# Substitutions in a minibinder against a Sel1 repeat protein

This site posed a problem of mixed chemistry: its helices presented aromatic and aliphatic side chains close to charged ones, so a binder had to cover nonpolar surface while accommodating the charges beside it. The target was a Sel1 repeat family protein from a Gammaproteobacteria bacterium, possibly a single domain, and the binder was a 94-residue miniprotein.

Target sequence: MIQAVSIMKKTGCTALPAWLLACLLVAAGNASAEKLGTLADGQAAFNAGNYSLSFSLWSALATQGDADAQVFVGLSYDNGWGTQRSAQLAREWYQKAAKKDNTSGQYLLGLHFIQGTSEERAKGLMWLQRAADNGDSAAQEFIKKGKKRGWFKNIKPVTPSVQKKPAPKAVALAQQSSVTDQ

Starting binder: MGSATYNDDGSLTVTLPEPFIIEEEGLTKEEIKKKLKEKRRESDADDPDEYIELRNQILQVVNFLNSFKDEDRKFRFTGTPDGIITVSPEPEEQ

In silico complex, binder last:
């Protein structure tokens, strides 16, 4: 079954779109397009090396707003897992997750900005600090090491806007640590 | 820059931006993950880009290890002063 490959193309040549395939599956079961698979189904496909299927399953959840799936889709774009590698798309998906207070998304977005221009590095540190404040141990370790090694001394702090603070999430989910959060 | 190579014998080789000298056999995937986590914690990176590269190369090894469903699977783990590490699944006997 090459269903995952068709789904991951997404741009229809003559292949059935993902929503149409989901409608057919609902006729056979009670799954909706939003619930065609779970995060764990994507993880199982990934662990089996079926990156096309994992990307398809996670993309469906990510477009429905699942912040963990958005992180996995971003990682897939960063590494070319089941899709063409795109740092730009990876950052966009991490940003969606980070704005939903997903700490893994905040951490990965922060790393992305740290590797950018000097202006972007200030944003990177801000996102990493937010992830660390929300309990992400990798972000805490990164900041601690960077302060100890002097990585941040030439980064101009971002002056926070006077904005209502997002509600903190207690913790990022550690799913194995999710594909890759180690 | 480091790179990842999936070898014909089923092993994975990556190049870390730092030395990593090790030669151990019979390790579980969790034991290897712990050693890699400690390496990241002990990193001497001169700037954040090197640290992020180290993290990214370690992540490739973790993903490789996670592709093995057998939790008791054993691996050989080697590394050189040039930062070239190889993780090799040992022959399955159990």
């Amino acid at each position: 079954m090459i269903q995952a490959v068709s789904i991951m193309k997404k741009t229809g040549c003559t292949a059935l779109p993902a929503w149409l395939l989901a409608c057919l599956l609902v006729a056979a079961g009670n799954a909706s397009a939003e619930k065609l698979g779970t995060l764990a189904d994507g993880q199982a496909a990934f662990n089996a090396g079926n990156y096309s299927l994992s990307f398809s399953l996670w993309s469906a959840l990510a477009t429905q707003g699942d912040a963990d799936a958005q992180v996995f889709v971003g990682l897939s774009y960063d590494n070319g897992w089941g899709t063409q590698r795109s740092a730009q798309l990876a950052r966009e998906w991490y940003q969606k997750a980070a704005k939903k207070d997903n700490t893994s998304g905040q951490y990965l977005l922060g790393l992305h900005f740290i590797q950018g221009t000097s202006e972007e590095r200030a944003k990177g540190l801000m996102w990493l600090q937010r992830a660390a404040d929300n309990g992400d141990s990798a972000a805490q370790e990164f900041i601690k090491k960077g302060k100890k090694r002097g990585w941040f001394k030439n980064i101009k702090p971002v002056t926070p806007s006077v904005q209502k603070k997002p509600a903190p999430k207690a913790v990022a989910l550690a799913q194995q640590s999710s594909v890759t959060d180690q | 820059m480091g790179s990842a190579t999936y070898n014909d014998d089923g092993s994975l080789t990556v190049t870390l931006p730092e030395p990593f000298i090790i030669e151990e056999e019979g390790l579980t995937k969790e034991e290897i993950k712990k050693k890699l986590k400690e390496k990241r914690r002990e990193s001497d990176a001169d700037d954040p880009d090197e640290y992020i590269e180290l993290r990214n190369q370690i992540l490739q090894v973790v993903n490789f290890l996670n592709s093995f469903k057998d939790e008791d699977r054993k691996f050989r783990f080697t590394g050189t002063p040039d930062g070239i590490i190889t993780v090799s699944p040992e022959p399955e006997e159990q």

No binding was measured; every structure and outcome here was predicted. Each trial changed the current lead, initially the starting binder, and every substituted residue belonged to the binder.

## Trial 1: alanine in place of Arg40, lysine in place of Tyr51, aspartate in place of Asn63

Arg40, in the binder's first helix, formed a salt bridge with target Glu141. In the second helix, Tyr51 lay against target Phe142, Lys145 and Trp151, and Asn63 against target Phe46.

When these substitutions were applied, predicted binding fell sharply. No reliable pose emerged. Trading an aromatic ring for a positive charge beside target Lys145 was a plausible cause, though nothing isolated it.

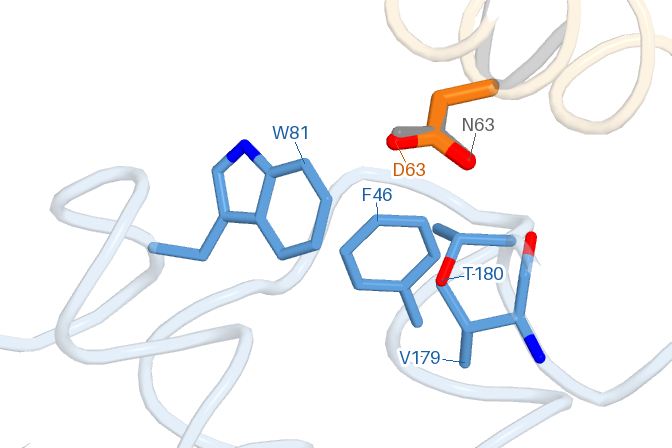
Aspartate in place of Asn63, overlaid on the earlier pose near target Phe46 and Trp81, with the old side chain gray, the new one orange and target residues blue. The close-ups each come from a single predicted structure, whose polar contacts are dashed; the text counts only contacts that most of the models share.

## Trial 2: phenylalanine in place of Asp44, aspartate in place of Arg55

Asp44, in the loop between the helices, made a backbone hydrogen bond to target Arg149. Arg55, in the second helix, hydrogen-bonded to target Tyr107 and rested against that ring and target Leu111.

Swapped into the current lead, the pair severely impaired predicted binding, leaving the complex unresolved. Aspartate probably lacked arginine's reach across this nonpolar surface, but the phenylalanine could also have contributed.

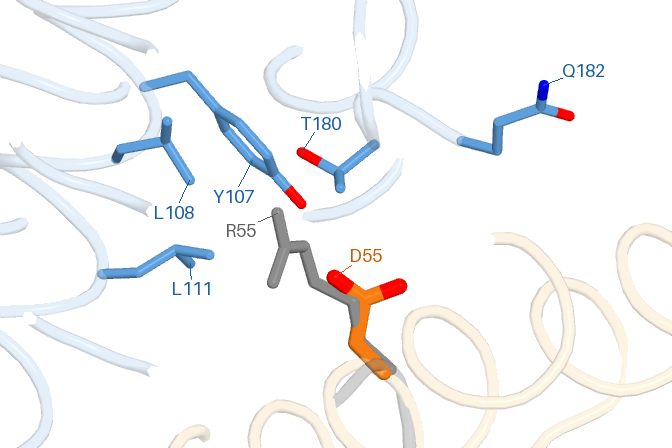
Aspartate in place of Arg55, overlaid on the earlier pose near target Tyr107 and Leu111.

## Trial 3: glutamine in place of Leu59

Leu59, in the second helix, had no consistent contact with the target.

This variant was predicted to bind less tightly than the current lead. Glutamine found no lasting partner either, but the binder moved and its Ala45 lost a backbone hydrogen bond to target Trp151. A nonpolar side chain here may have helped seat the helix.

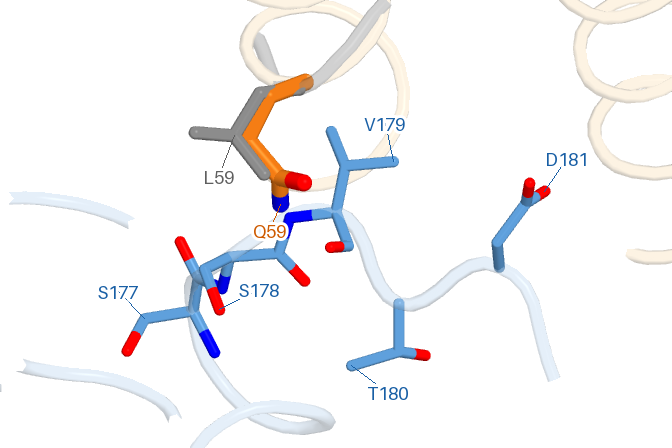
Glutamine in place of Leu59, near target Ser178, Val179 and Thr180.

## Trial 4: tryptophan in place of Ser43

Ser43, in the loop, made a backbone hydrogen bond to target Lys145.

After the substitution, the modelled binder held the target more loosely than the current lead did. The bond survived, but the pose shifted, and binder Asp44 exchanged its backbone bond to target Arg149 for packing and a salt bridge with that residue. The bulky ring apparently disturbed the loop without earning contacts of its own.

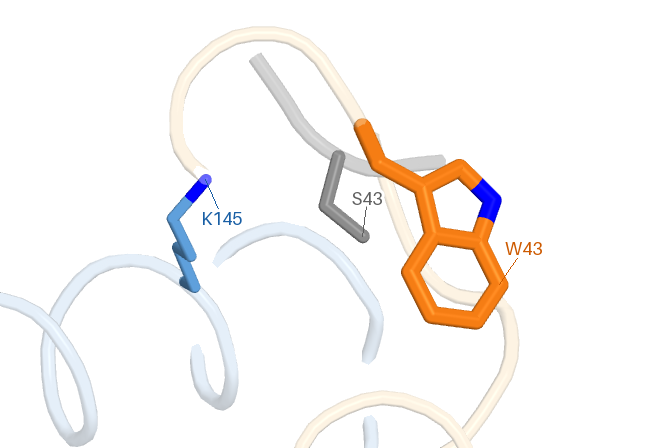
Tryptophan in place of Ser43, beside target Lys145.

## Trial 5: glutamine in place of Ala45, phenylalanine in place of Asp46, tyrosine in place of Leu59

In the loop, Ala45 made a backbone hydrogen bond to target Trp151, which Asp46 only grazed. Leu59 had no regular target partner.

With all three changed, the binder was expected to bind far more loosely, and it could not be placed with confidence. Every replacement was larger, so crowding was possible, but the responsible position remained unknown.

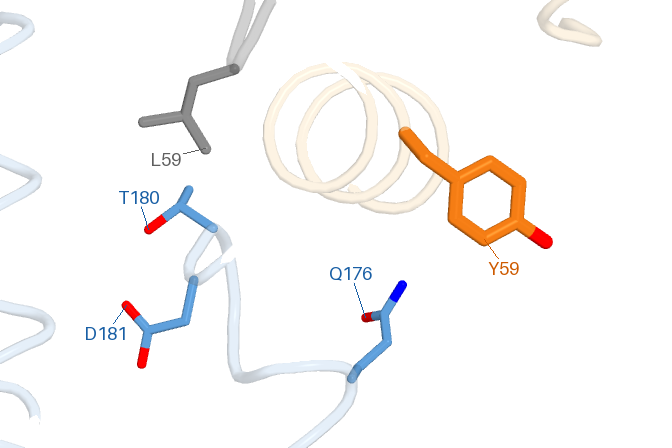
Tyrosine in place of Leu59, overlaid on the earlier pose near target Gln176, Thr180 and Asp181.

## Trial 6: serine in place of Asp44, arginine in place of Ile52, glutamine in place of Leu59

Ile52, in the second helix, nestled among target Leu111, Ile114, Gln115 and Phe142. Asp44 had its backbone bond to target Arg149, while Leu59 lacked a stable contact.

Once these were applied, computed binding dropped steeply, with no dependable pose. Gln59 had already been unfavorable alone, and forcing arginine's charge into a largely hydrophobic patch may have deepened the loss.

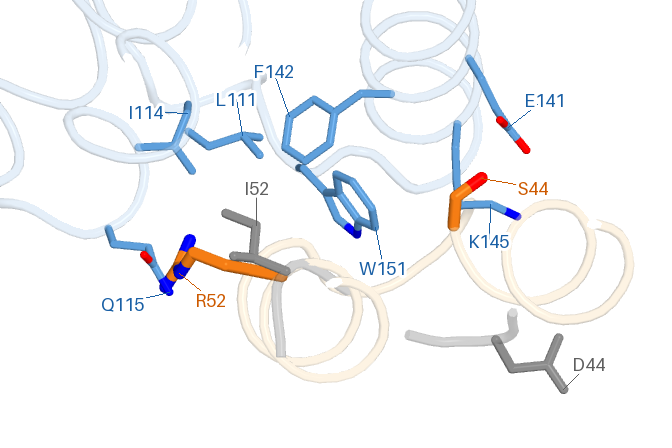
Arginine in place of Ile52 and serine in place of Asp44, overlaid on the earlier pose near target Leu111, Phe142 and Lys145.

## Trial 7: isoleucine in place of Asp46, leucine in place of Pro48

Asp46 brushed target Trp151. Pro48, early in the second helix, sat against target Ile114 and Trp151.

Introduced into the current lead, the pair greatly weakened predicted binding, and no trustworthy complex was obtained. Aspartate and proline often favor the start of a helix, so replacing them may have distorted the turn facing the target's tryptophan.

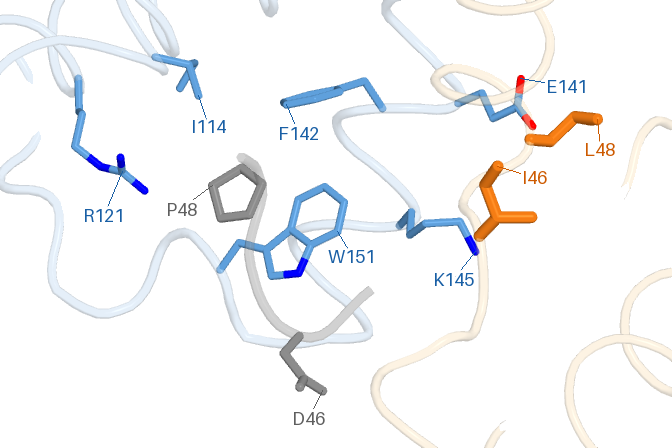
Leucine in place of Pro48 and isoleucine in place of Asp46, overlaid on the earlier pose near target Ile114 and Trp151.

## Trial 8: serine in place of Met1, glutamate in place of Asp44, glutamate in place of Asp49

The terminal Met1 had no persistent target contact. Asp44 made its backbone bond to target Arg149, and Asp49, in the second helix, formed a salt bridge with target Arg121.

This variant was predicted to bind more tightly and became the current lead. In the shifted pose, Ser1 grazed target Arg85, Glu44 kept the backbone bond, and Glu49 leaned on target Gln115 instead of bridging to Arg121. Binder Ile52 lost contact with target Ile114. Longer acidic side chains may have fitted better, but no single substitution could be credited.

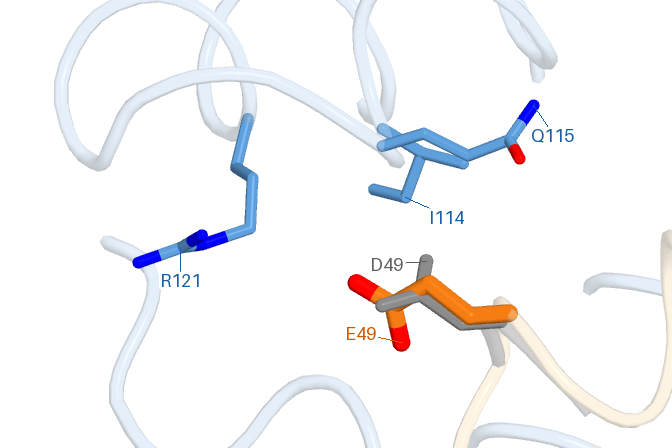
Glutamate in place of Asp49, near target Ile114, Gln115 and Arg121.

## Trial 9: glutamine in place of Glu42, threonine in place of Asp47, leucine in place of Ile52

Glu42, in the first helix, lightly touched target Lys145, as the loop's Asp47 did target Trp151. Ile52 lay against target Leu111, Gln115 and Phe142.

After these substitutions, the binder's predicted hold was looser than the current lead's. Thr47 and Leu52 kept their predecessors' contacts, while Gln42 lost its own. As the pose moved, binder Arg41 lost a salt bridge to target Glu141, and binder Arg55 stopped packing against target Tyr107 and Leu111. Those indirect losses may have accounted for the decline.

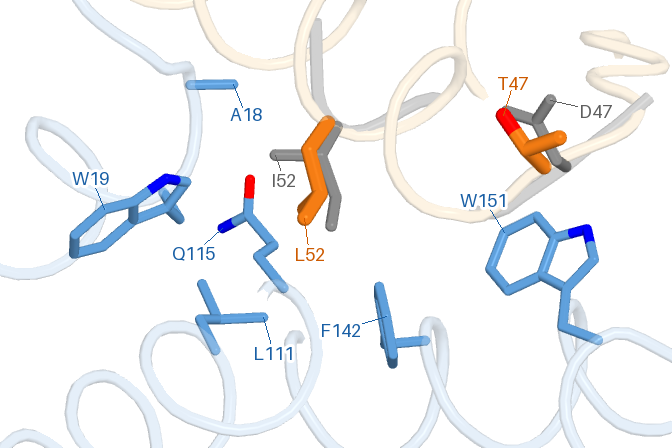
Leucine in place of Ile52 and threonine in place of Asp47, with the old binder overlaid on the new pose near target Leu111, Phe142 and Trp151.

## Trial 10: threonine in place of Arg41, aspartate in place of Asn66, glycine in place of Ser67

Arg41, in the first helix, both packed and formed a salt bridge with target Glu141, and made a backbone hydrogen bond to target Lys145. Asn66 and Ser67, in the second helix, skimmed target Asn47.

So changed, the binder was expected to bind much more loosely. Thr41 kept only the backbone bond, Asp66 and Gly67 fell out of regular contact, and the shifted pose again cost binder Arg55 its packing. The missing charge pair was a likely contributor, although glycine could also have weakened the helix.

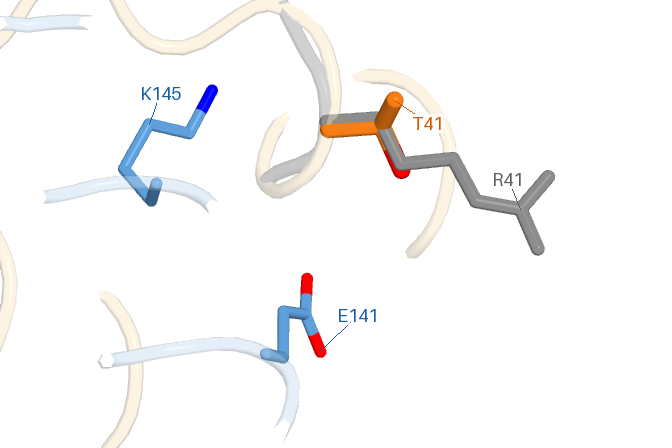
Threonine in place of Arg41, with the old binder overlaid on the new pose near target Glu141 and Lys145.

## Trial 11: tryptophan in place of Arg55, histidine in place of Ser67

Arg55 lay across target Tyr107 and Leu111, hydrogen-bonding to the tyrosine. Ser67 just reached target Asn47.

With both applied, predicted binding went down heavily and the pose became uncertain. A broad, rigid indole may not have fitted where flexible arginine did, though the histidine's share was unknown.

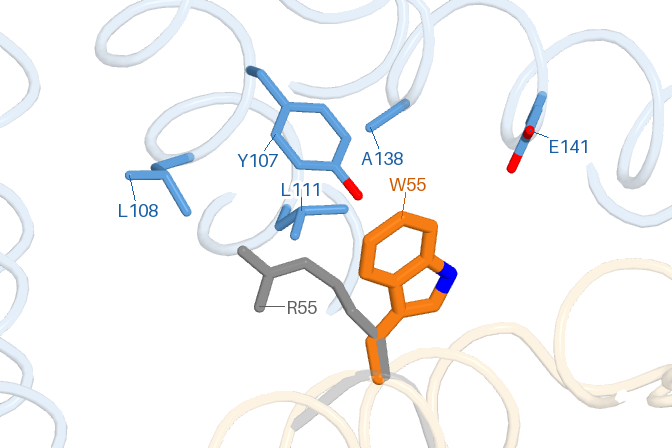
Tryptophan in place of Arg55, overlaid on the earlier pose near target Tyr107, Leu108 and Leu111.

## Trial 12: valine in place of Ile32, threonine in place of Asp47

Ile32, in the first helix, made no sustained target contact, and Asp47 grazed target Trp151.

Swapped in together, these boosted predicted binding, and the variant became the current lead. The pose shifted, but Val32 still had no target partner and Thr47 still only grazed the tryptophan, so the contacts did not explain the gain. Thr47's presence here suggested that it was not inherently the problem in trial 9.

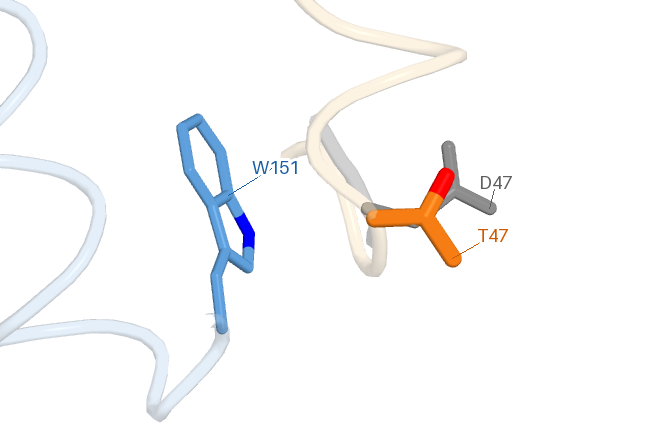
Threonine in place of Asp47, beside target Trp151.

## Trial 13: aspartate in place of Arg55

Arg55 still hydrogen-bonded to target Tyr107 and covered both that residue and target Leu111.

This variant was computed to bind less tightly than the current lead. In a shifted pose, Asp55 retained a hydrogen bond to the tyrosine but none of the packing. Arginine's long chain or its positive charge therefore seemed to supply something the hydrogen bond alone could not.

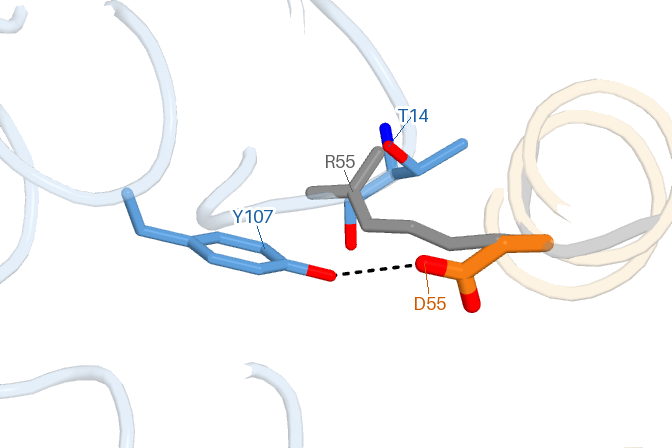
Aspartate in place of Arg55, with the old binder overlaid on the new pose near target Tyr107.

## Trial 14: leucine in place of Arg40

Arg40 formed a salt bridge with target Glu141.

After the substitution, the modelled binder held on about as tightly as the current lead, which was retained. The pose moved, the bridge disappeared, and Leu40 merely brushed target Lys145. The bridge appeared dispensable, perhaps because neighboring binder Arg41 could serve the same glutamate.

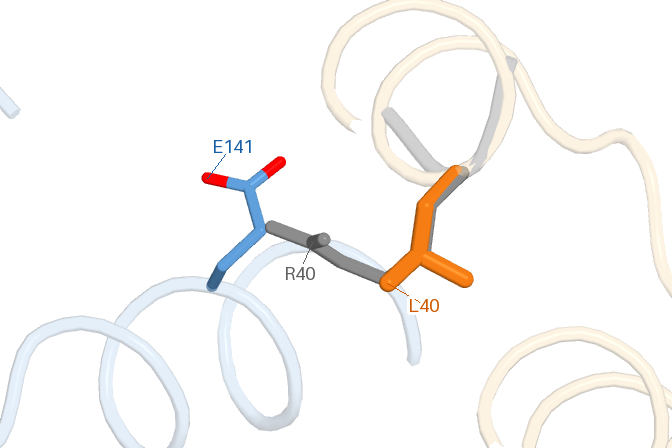
Leucine in place of Arg40, near target Glu141.

## Trial 15: leucine in place of Ala45

Ala45 now made backbone hydrogen bonds to target Arg149 and Trp151.

With leucine there, the binder was expected to bind more loosely. Those bonds persisted, and binder Tyr51 even gained a hydrogen bond to target Glu141, so the contacts offered no explanation. The loop may simply have preferred a small side chain, consistent with Gln45 in trial 5.

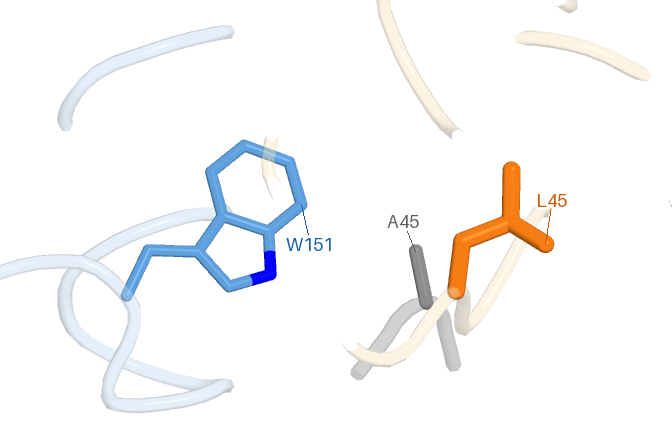
Leucine in place of Ala45, beside target Trp151.

## Trial 16: valine in place of Asn63

By this stage, Asn63 in the second helix only lightly touched target Trp81.

When valine was applied, predicted binding went up, and the substitution was kept. Val63 packed against target Phe46 and Trp81, although binder Arg55 lost its hydrogen bond and packing with target Tyr107. A nonpolar side chain probably suited these aromatic rings better than an amide, or the aspartate included in trial 1.

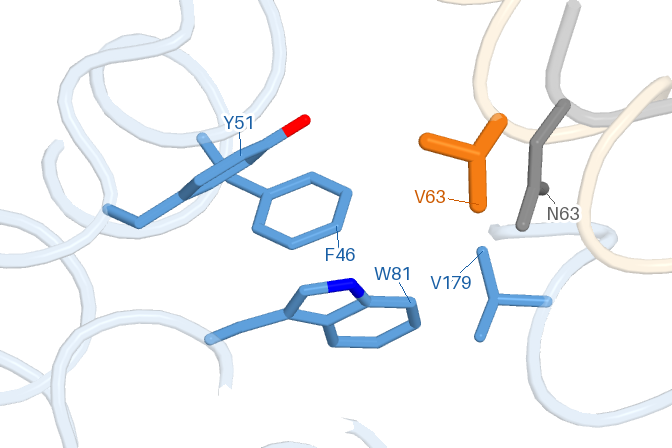
Valine in place of Asn63, near target Phe46, Trp81 and Val179.

## The final design

The trial 16 variant was the best overall, with a confidently modelled interface and far better predicted binding than the starting binder. It carried Ser1, Glu44 and Glu49 from trial 8, Val32 and Thr47 from trial 12, and Val63.

Final binder: SGSATYNDDGSLTVTLPEPFIIEEEGLTKEEVKKKLKEKRRESEADTPEEYIELRNQILQVVVFLNSFKDEDRKFRFTGTPDGIITVSPEPEEQ

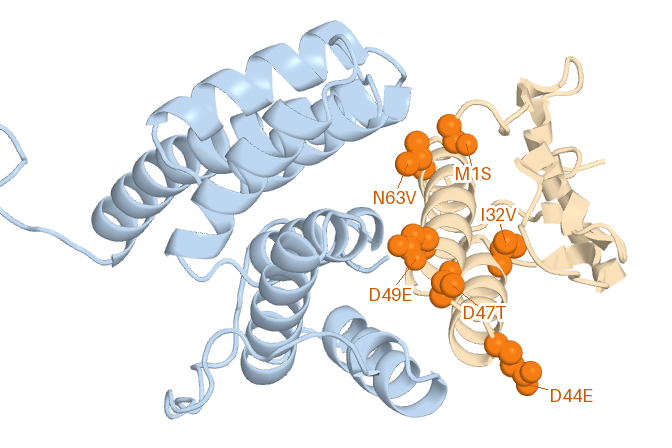
The final complex, with the target pale blue, the binder pale orange and side chains that differ from the start as orange spheres.

## What this target wanted from a binder

The predictions favored a largely nonpolar face on the binder's second helix. Pro48 and the aromatic Tyr51 covered target Trp151, while Tyr51 and Ile52 met target Phe142. Position 55 suited a long, flexible arginine, which finally lay against target Leu111 and Gln182. Further along, aliphatic Leu59 and Val63 packed on target Trp81, with Val63 also reaching target Phe46.

Around that face, the models favored Arg41 opposite target Glu141, whereas Arg40 was replaceable. The loop from Ser43 to Asp46 made backbone hydrogen bonds to target Lys145, Arg149 and Trp151, and fared best with small residues at 43 and 45 and acidic ones at 44 and 46.

Single substitutions argued against bulk at 43 or 45, aspartate at 55 and glutamine at 59. Combined substitutions warned, less directly, against positive charge at 51 or 52, shortening Arg41, tryptophan at 55, and replacing Asp46 and Pro48 with bulky hydrophobic residues.